# Edits to a minibinder for a helix-turn-helix protein

The target is a helix-turn-helix domain-containing protein from Streptosporangiaceae, possibly a single domain of it.

Target sequence: MKPTNRSDRVRVRRHTCECKATIYELCAAGGLLFIRRTTRGKKLEIRETERLIAPRMEELWVRLLSGEVH

Starting binder: MKERERFLKLFKKHVKILKGFSSAKDAWAYMSKRYKYINAASDSDGGILKVWPLEKGAKLLVNAKDDRLKGIYLVKRKYDFKFVLN

Predicted starting complex, target first:
């Protein structure tokens, strides 16, 4: 039985401008990537994609920045 | 497939122009003079990716680090094109 703190260790590899209400981060954990969306408001809202291998998430990152995904 | 050829030609046109700049700052400035800059992202190792809309809903993305171009992308719904500099 392993504690999960090593598997939960997250490094932010890329991020959009912190000047906006919604910030996207391309995150790495354990050899996989995911995208984390943080929205400032009355409540701090955080959503994450599933974790996928780097080529898949890098494609999603580019499409996200271009406005092709929500 | 005529639509794909149109965007490929548009992509190749911008790649030809942009790879002629020795400074990424100048390449980004070229894009911003012609199109409205809409988005950016930073890389933990110092890379920056900037985004401009082109005609017909396409987006051009230009990646640079240390004032050198690293990559150029064009994205439109079901098409994407990529050019990588060393």
């Amino acid at each position: 039985m392993k504690p999960t703190n090593r598997s939960d260790r997250v490094r932010v590899r890329r991020h959009t401008c912190e000047c906006k209400a919604t910030i996207y981060e391309l995150c790495a954990a354990g050899g996989l990537l995911f995208i984390r969306r943080t929205t400032r408001g009355k409540k701090l809202e955080i959503r994450e994609t599933e974790r996928l291998i780097a080529p898949r998430m890098e494609e999603l990152w580019v499409r996200l920045l271009s406005g092709e995904v929500h | 497939m005529k639509e794909r050829e149109r965007f490929l030609k548009l992509f190749k046109k911008h790649v030809k122009i942009l790879k002629g700049f020795s400074s990424a700052k100048d390449a980004w400035a070229y894009m911003s003079k012609r199109y409205k800059y809409i988005n950016a992202a930073s890389d933990s190792d110092g890379g920056i990716l900037k985004v401009w809309p082109l005609e017909k809903g396409a987006k051009l993305l230009v990646n640079a680090k240390d004032d050198r171009l690293k990559g150029i992308y064009l994205v439109k719904r079901k098409y994407d094109f990529k050019f990588v500099l060393n």

All structures and effects below are a model's predictions, plausible but untested by experiment.

## 1. A40I/V51S/K59N/K76I

Problem: What do these strand edits do to the starting binder?

Solution: They are predicted to weaken binding, and the start remains the current lead. Binder V51 and K59 originally rest against target L65 and S66, respectively. The variant has no reliable placement; polar serine may cover the leucine poorly, though no edit is isolated.

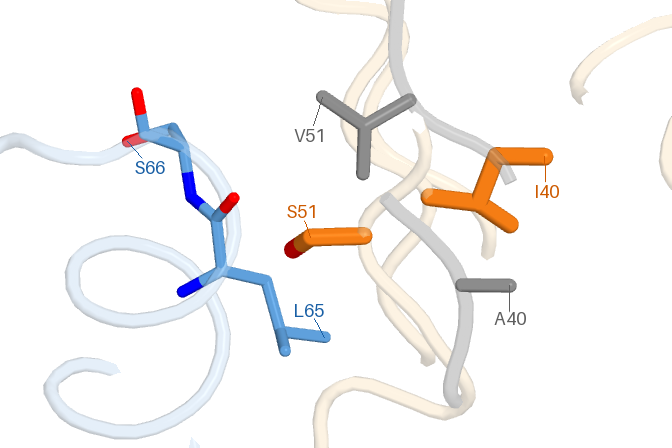
V51S and A40I overlaid on the earlier pose near target L65 and S66, with old side chains gray, new ones orange and target residues blue. Each close-up shows one of several predicted models, with close polar atoms joined by dashes; the text counts only contacts that most of the models share.

## 2. L49M/R77K

Problem: How do two conservative edits, in strand 2 and a loop, fare?

Solution: Predicted binding strengthens greatly, making this the current lead. M49 still meets target L65, K77 keeps backbone hydrogen bonds to target R63 and E68, and binder Y73 gains contact with target V62. Flexible methionine may fit better than branched leucine.

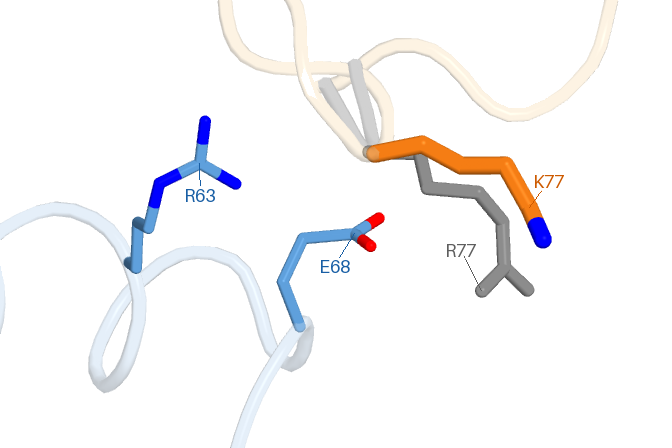
R77K beside target R63 and E68.

## 3. N39M/S42R/S44Q

Problem: What about longer side chains along strand 1 and the following loop?

Solution: Modelled binding weakens sharply. In the current lead, N39 hydrogen-bonds to target L65's backbone, while S42 and S44 pair backbone to backbone with target H15 and R13. The variant cannot be placed reliably, perhaps partly because methionine lacks asparagine's amide.

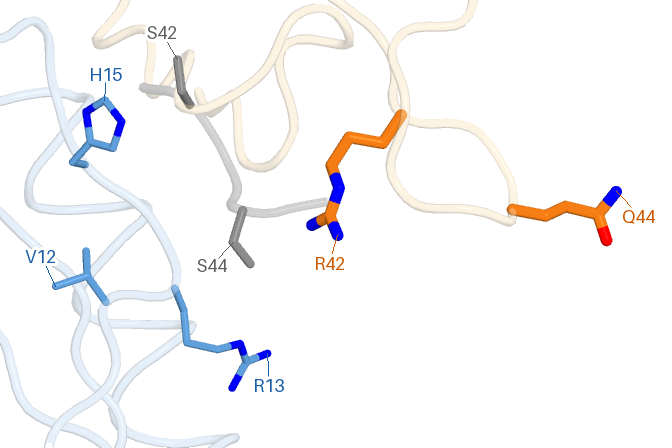
S42R and S44Q overlaid on the earlier pose near target V12, R13 and H15.

## 4. A40S/M49F/Y73F/D80F

Problem: What follows from putting a serine and three phenylalanines on the strands?

Solution: Binding is predicted to weaken. S40 stays peripheral, F49 reaches beyond target L65 to R14 and W61, and F73 adds target E58, which also forms a salt bridge with binder K82. F80 trades a salt bridge with target R63 for packing against E59 and V62. These broader contacts leave the decline unexplained.

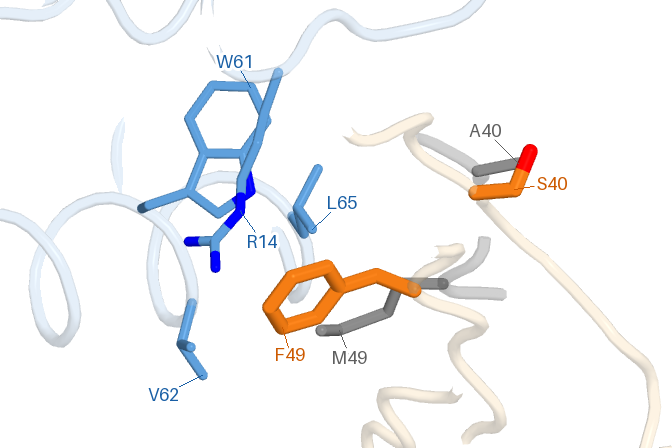
M49F and A40S with target R14, W61, V62 and L65.

## 5. G57H/D80Y

Problem: How do rings in a loop and strand 5 affect binding?

Solution: They are expected to weaken it greatly, and the variant's placement is uncertain. Beforehand, G57 has no stable target contact and D80 pairs with target R63. The loop may need glycine's flexibility, or tyrosine may fit poorly.

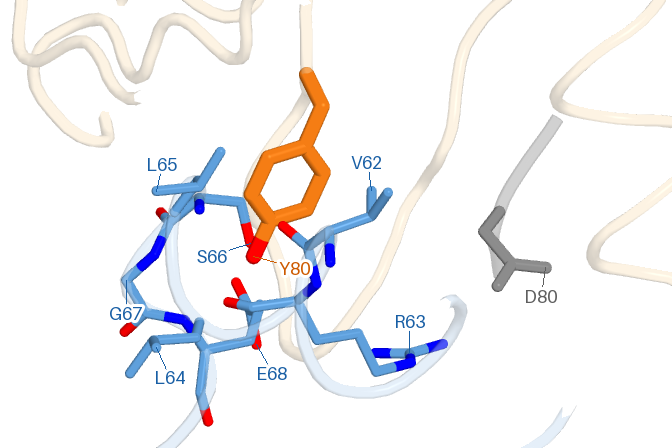
D80Y overlaid on the earlier pose near target V62 through E68.

## 6. N39V/V75Y/Y79R

Problem: What happens when strands 1, 4 and 5 change together?

Solution: Computed binding weakens steeply, with no dependable arrangement. Binder V75 had nestled against target R63, S66 and E68, while Y79 only grazed that arginine. Tyrosine may crowd position 75, and valine cannot reproduce N39's side-chain hydrogen bond.

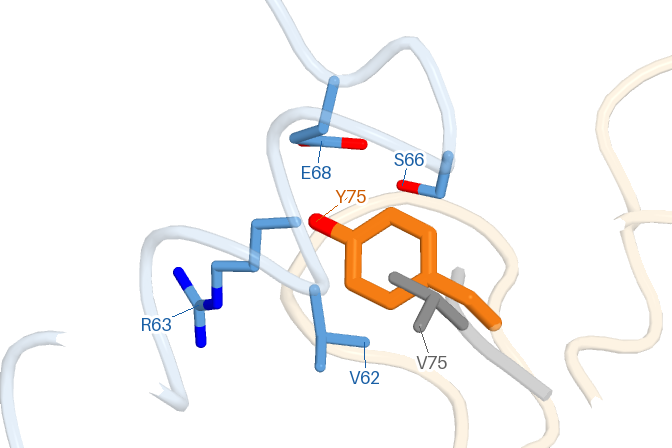
V75Y among target V62, R63, S66 and E68.

## 7. K77R

Problem: Does it matter which positive residue occupies this loop position?

Solution: Arginine is predicted to strengthen binding and joins the current lead. The backbone bonds to target R63 and E68 persist, so contacts do not explain why. Only L49M now differs from the start, which credits methionine with the earlier gain.

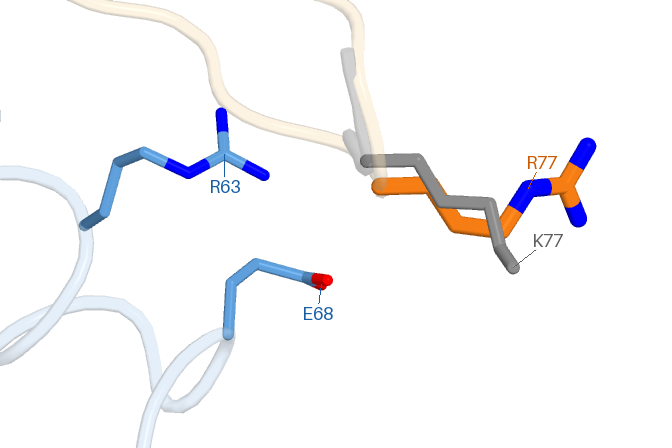
K77R beside target R63 and E68.

## 8. A41V

Problem: What does a slightly larger hydrophobic residue do in strand 1?

Solution: It weakens predicted binding severely. Binder A41 tucks against target T16, W61 and L65, whereas valine yields no trustworthy complex. The space probably admits a methyl group but not a branched side chain.

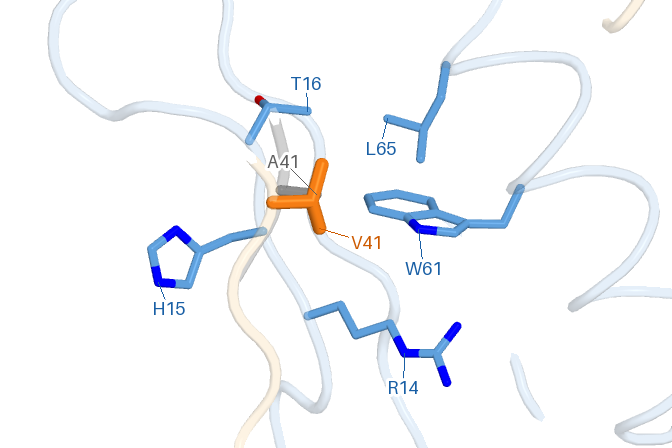
A41V with target T16, W61 and L65.

## 9. S42D/K59L

Problem: Suppose strand 1 gains a negative charge and strand 3 loses a positive one?

Solution: Much weaker binding is predicted, without a settled placement. Previously, S42 pairs with target H15 and K59 leans on target S66. Aspartate may disfavor strand pairing, or leucine may suit the polar serine poorly.

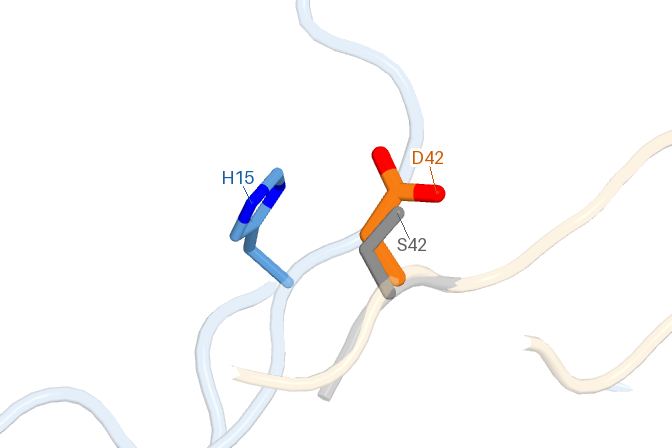
S42D overlaid on the earlier pose beside target H15.

## 10. S42Y/R77G/D80L

Problem: How does the binder respond to these edits in strand 1, a loop and strand 5?

Solution: Modelled binding strengthens, and all three carry forward. Y42 keeps its backbone bond with target H15 and spreads onto T16 and C17. L80 replaces the salt bridge with packing against target E59, V62 and R63. Binder L61 gains target L65, while G77 loses target E68 and A41 loses target T16. Added packing plausibly outweighs the losses.

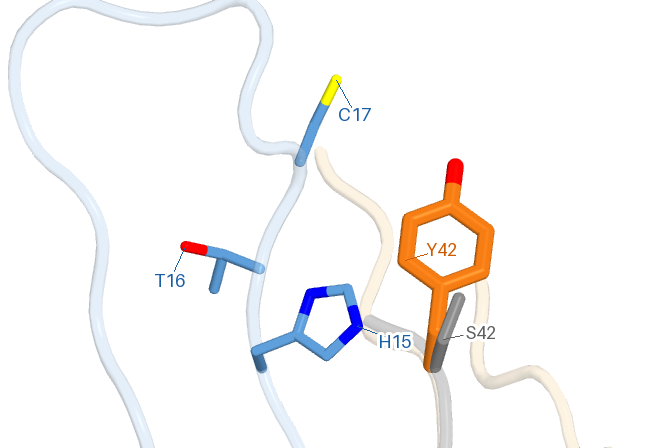
S42Y against target H15, T16 and C17.

## 11. A41T/K59R

Problem: What do threonine in strand 1 and arginine in strand 3 bring?

Solution: Binding is expected to weaken drastically, and no clear pose emerges. In the current lead, A41 touches target W61 and L65, and K59 touches target S66. Threonine branches like valine, again suggesting crowding, although K59R may contribute.

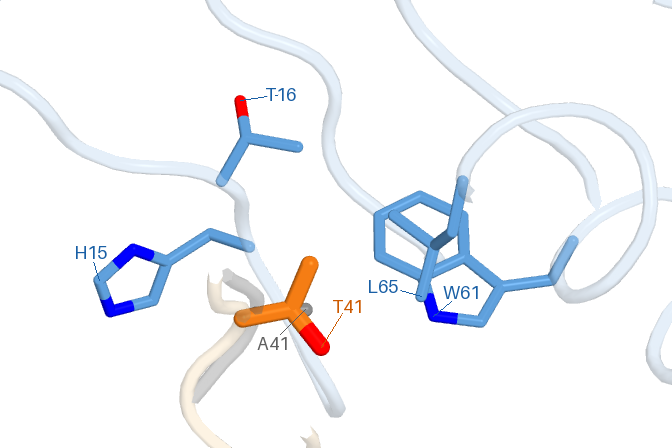
A41T with target H15, T16, W61 and L65.

## 12. G77R

Problem: What if arginine returns to the loop?

Solution: Predicted binding becomes far weaker, so glycine stays. G77 makes a backbone hydrogen bond to target R63; the variant has no reliable placement. Arginine made that same bond earlier, so the contacts offer no explanation.

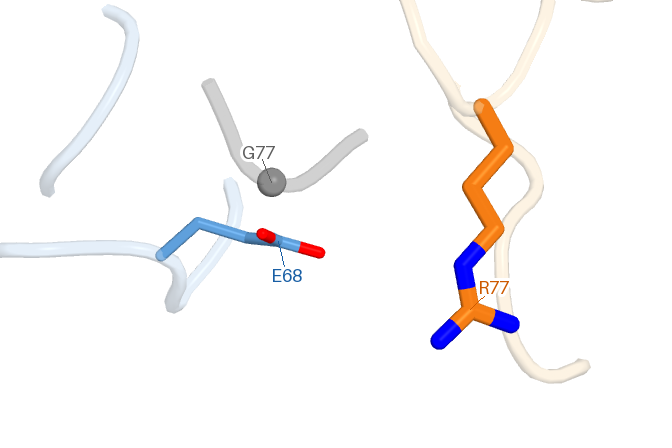
G77R overlaid on the earlier pose near target E68.

## 13. I38Y/K78R

Problem: How do larger residues in strand 1 and the same loop fare?

Solution: They greatly weaken computed binding and leave the pose uncertain. Before the edits, I38 only brushes target K20, and K78 makes a backbone bond to target R63. Neither contact reveals which edit is responsible.

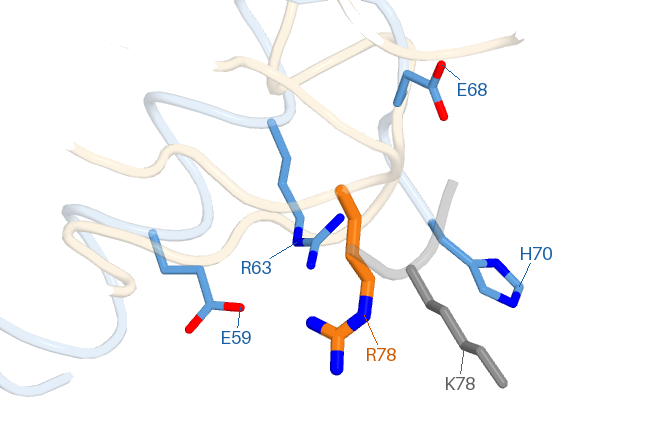
K78R overlaid on the earlier pose near target E59, R63, E68 and H70.

## 14. V51R/L61F/V75L/K76R

Problem: What comes of enlarging side chains across strands 2 to 4?

Solution: The model predicts far weaker binding and no convincing complex. In the current lead, V51, L61 and V75 together cover target V62, L65, S66 and E68, while binder K76 lacks a steady partner. Charge beside the target's leucine, or sheer bulk, may spoil the fit.

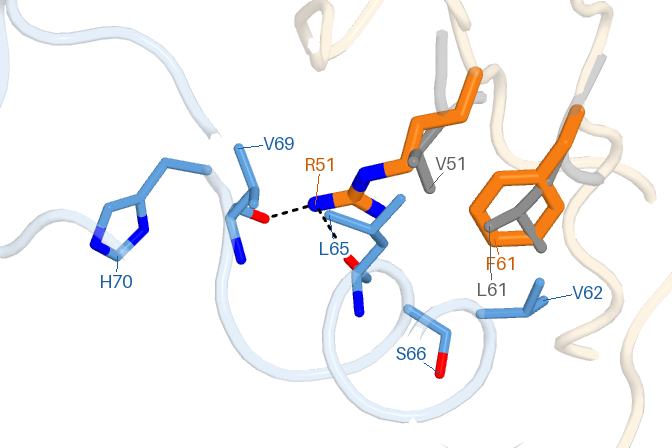
V51R and L61F with target V62, L65, S66, V69 and H70.

## 15. F7L/Y42W/G71S/G77R

Problem: What happens when G77R accompanies edits in helix 1 and strands 1 and 4?

Solution: The combination is predicted to strengthen binding and becomes the current lead. W42 retains target H15, T16 and C17, R77 keeps the bond to target R63, and binder positions 7 and 71 still lack steady contacts. A41 regains target T16, S44 adds a bond to target R13's backbone, and L61 shifts from target L65 to S66. Tryptophan may seat the strand better, but no edit can claim the gain. Arginine's effect apparently depends on context.

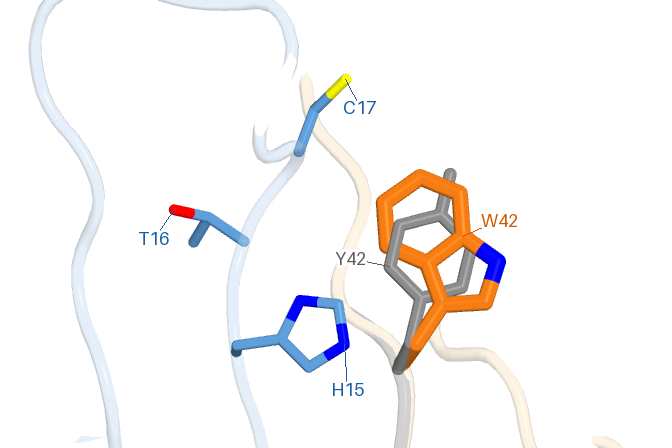
Y42W against target H15, T16 and C17.

## 16. S44E

Problem: What does a negative charge just after strand 1 do?

Solution: Predicted binding is essentially unchanged, and serine stays. E44 keeps the backbone pairing with target R13 and forms salt bridges with target R11 and R13, but loses serine's extra hydrogen bond. That loss and the cost of shedding water may offset the attraction.

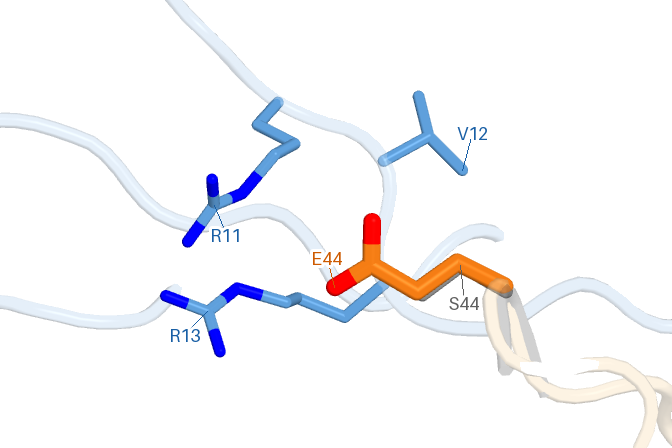
S44E near target R11, V12 and R13.

## What this target wants

Variant 15 is the best overall, with far stronger predicted binding than the start and a confidently modelled interface. It carries F7L/S42W/L49M/G71S/D80L.

Final binder: MKERERLLKLFKKHVKILKGFSSAKDAWAYMSKRYKYINAAWDSDGGIMKVWPLEKGAKLLVNAKDDRLKSIYLVKRKYLFKFVLN

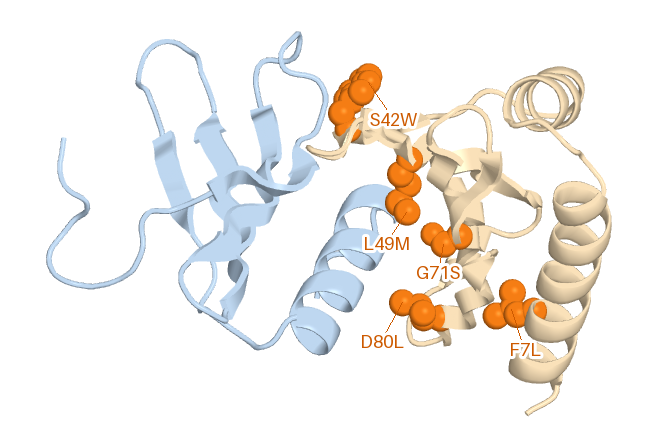
The final complex, with the target pale blue, the binder pale orange and side chains that differ from the start as orange spheres.

The predictions favor backbone pairing from binder positions 42 and 44 to target H15 and R13, with an aromatic ring at 42 and a salt bridge from D43 to target R14. Around target L65, they favor small A41, flexible M49, nonpolar V51 and hydrogen-bonding N39. Binder K59, L61, Y73, V75 and L80 cover the target surface from E59 to E68, while loop positions 77 and 78 hold target R63 through backbone bonds.

They argue against branching at 41 and, less certainly because the edits came in groups, against polar residues at 51, replacing N39, enlarging V75 or placing rings at 80. Extra contacts alone do not ensure stronger predicted binding, and the choice at 77 needs rechecking whenever other positions change.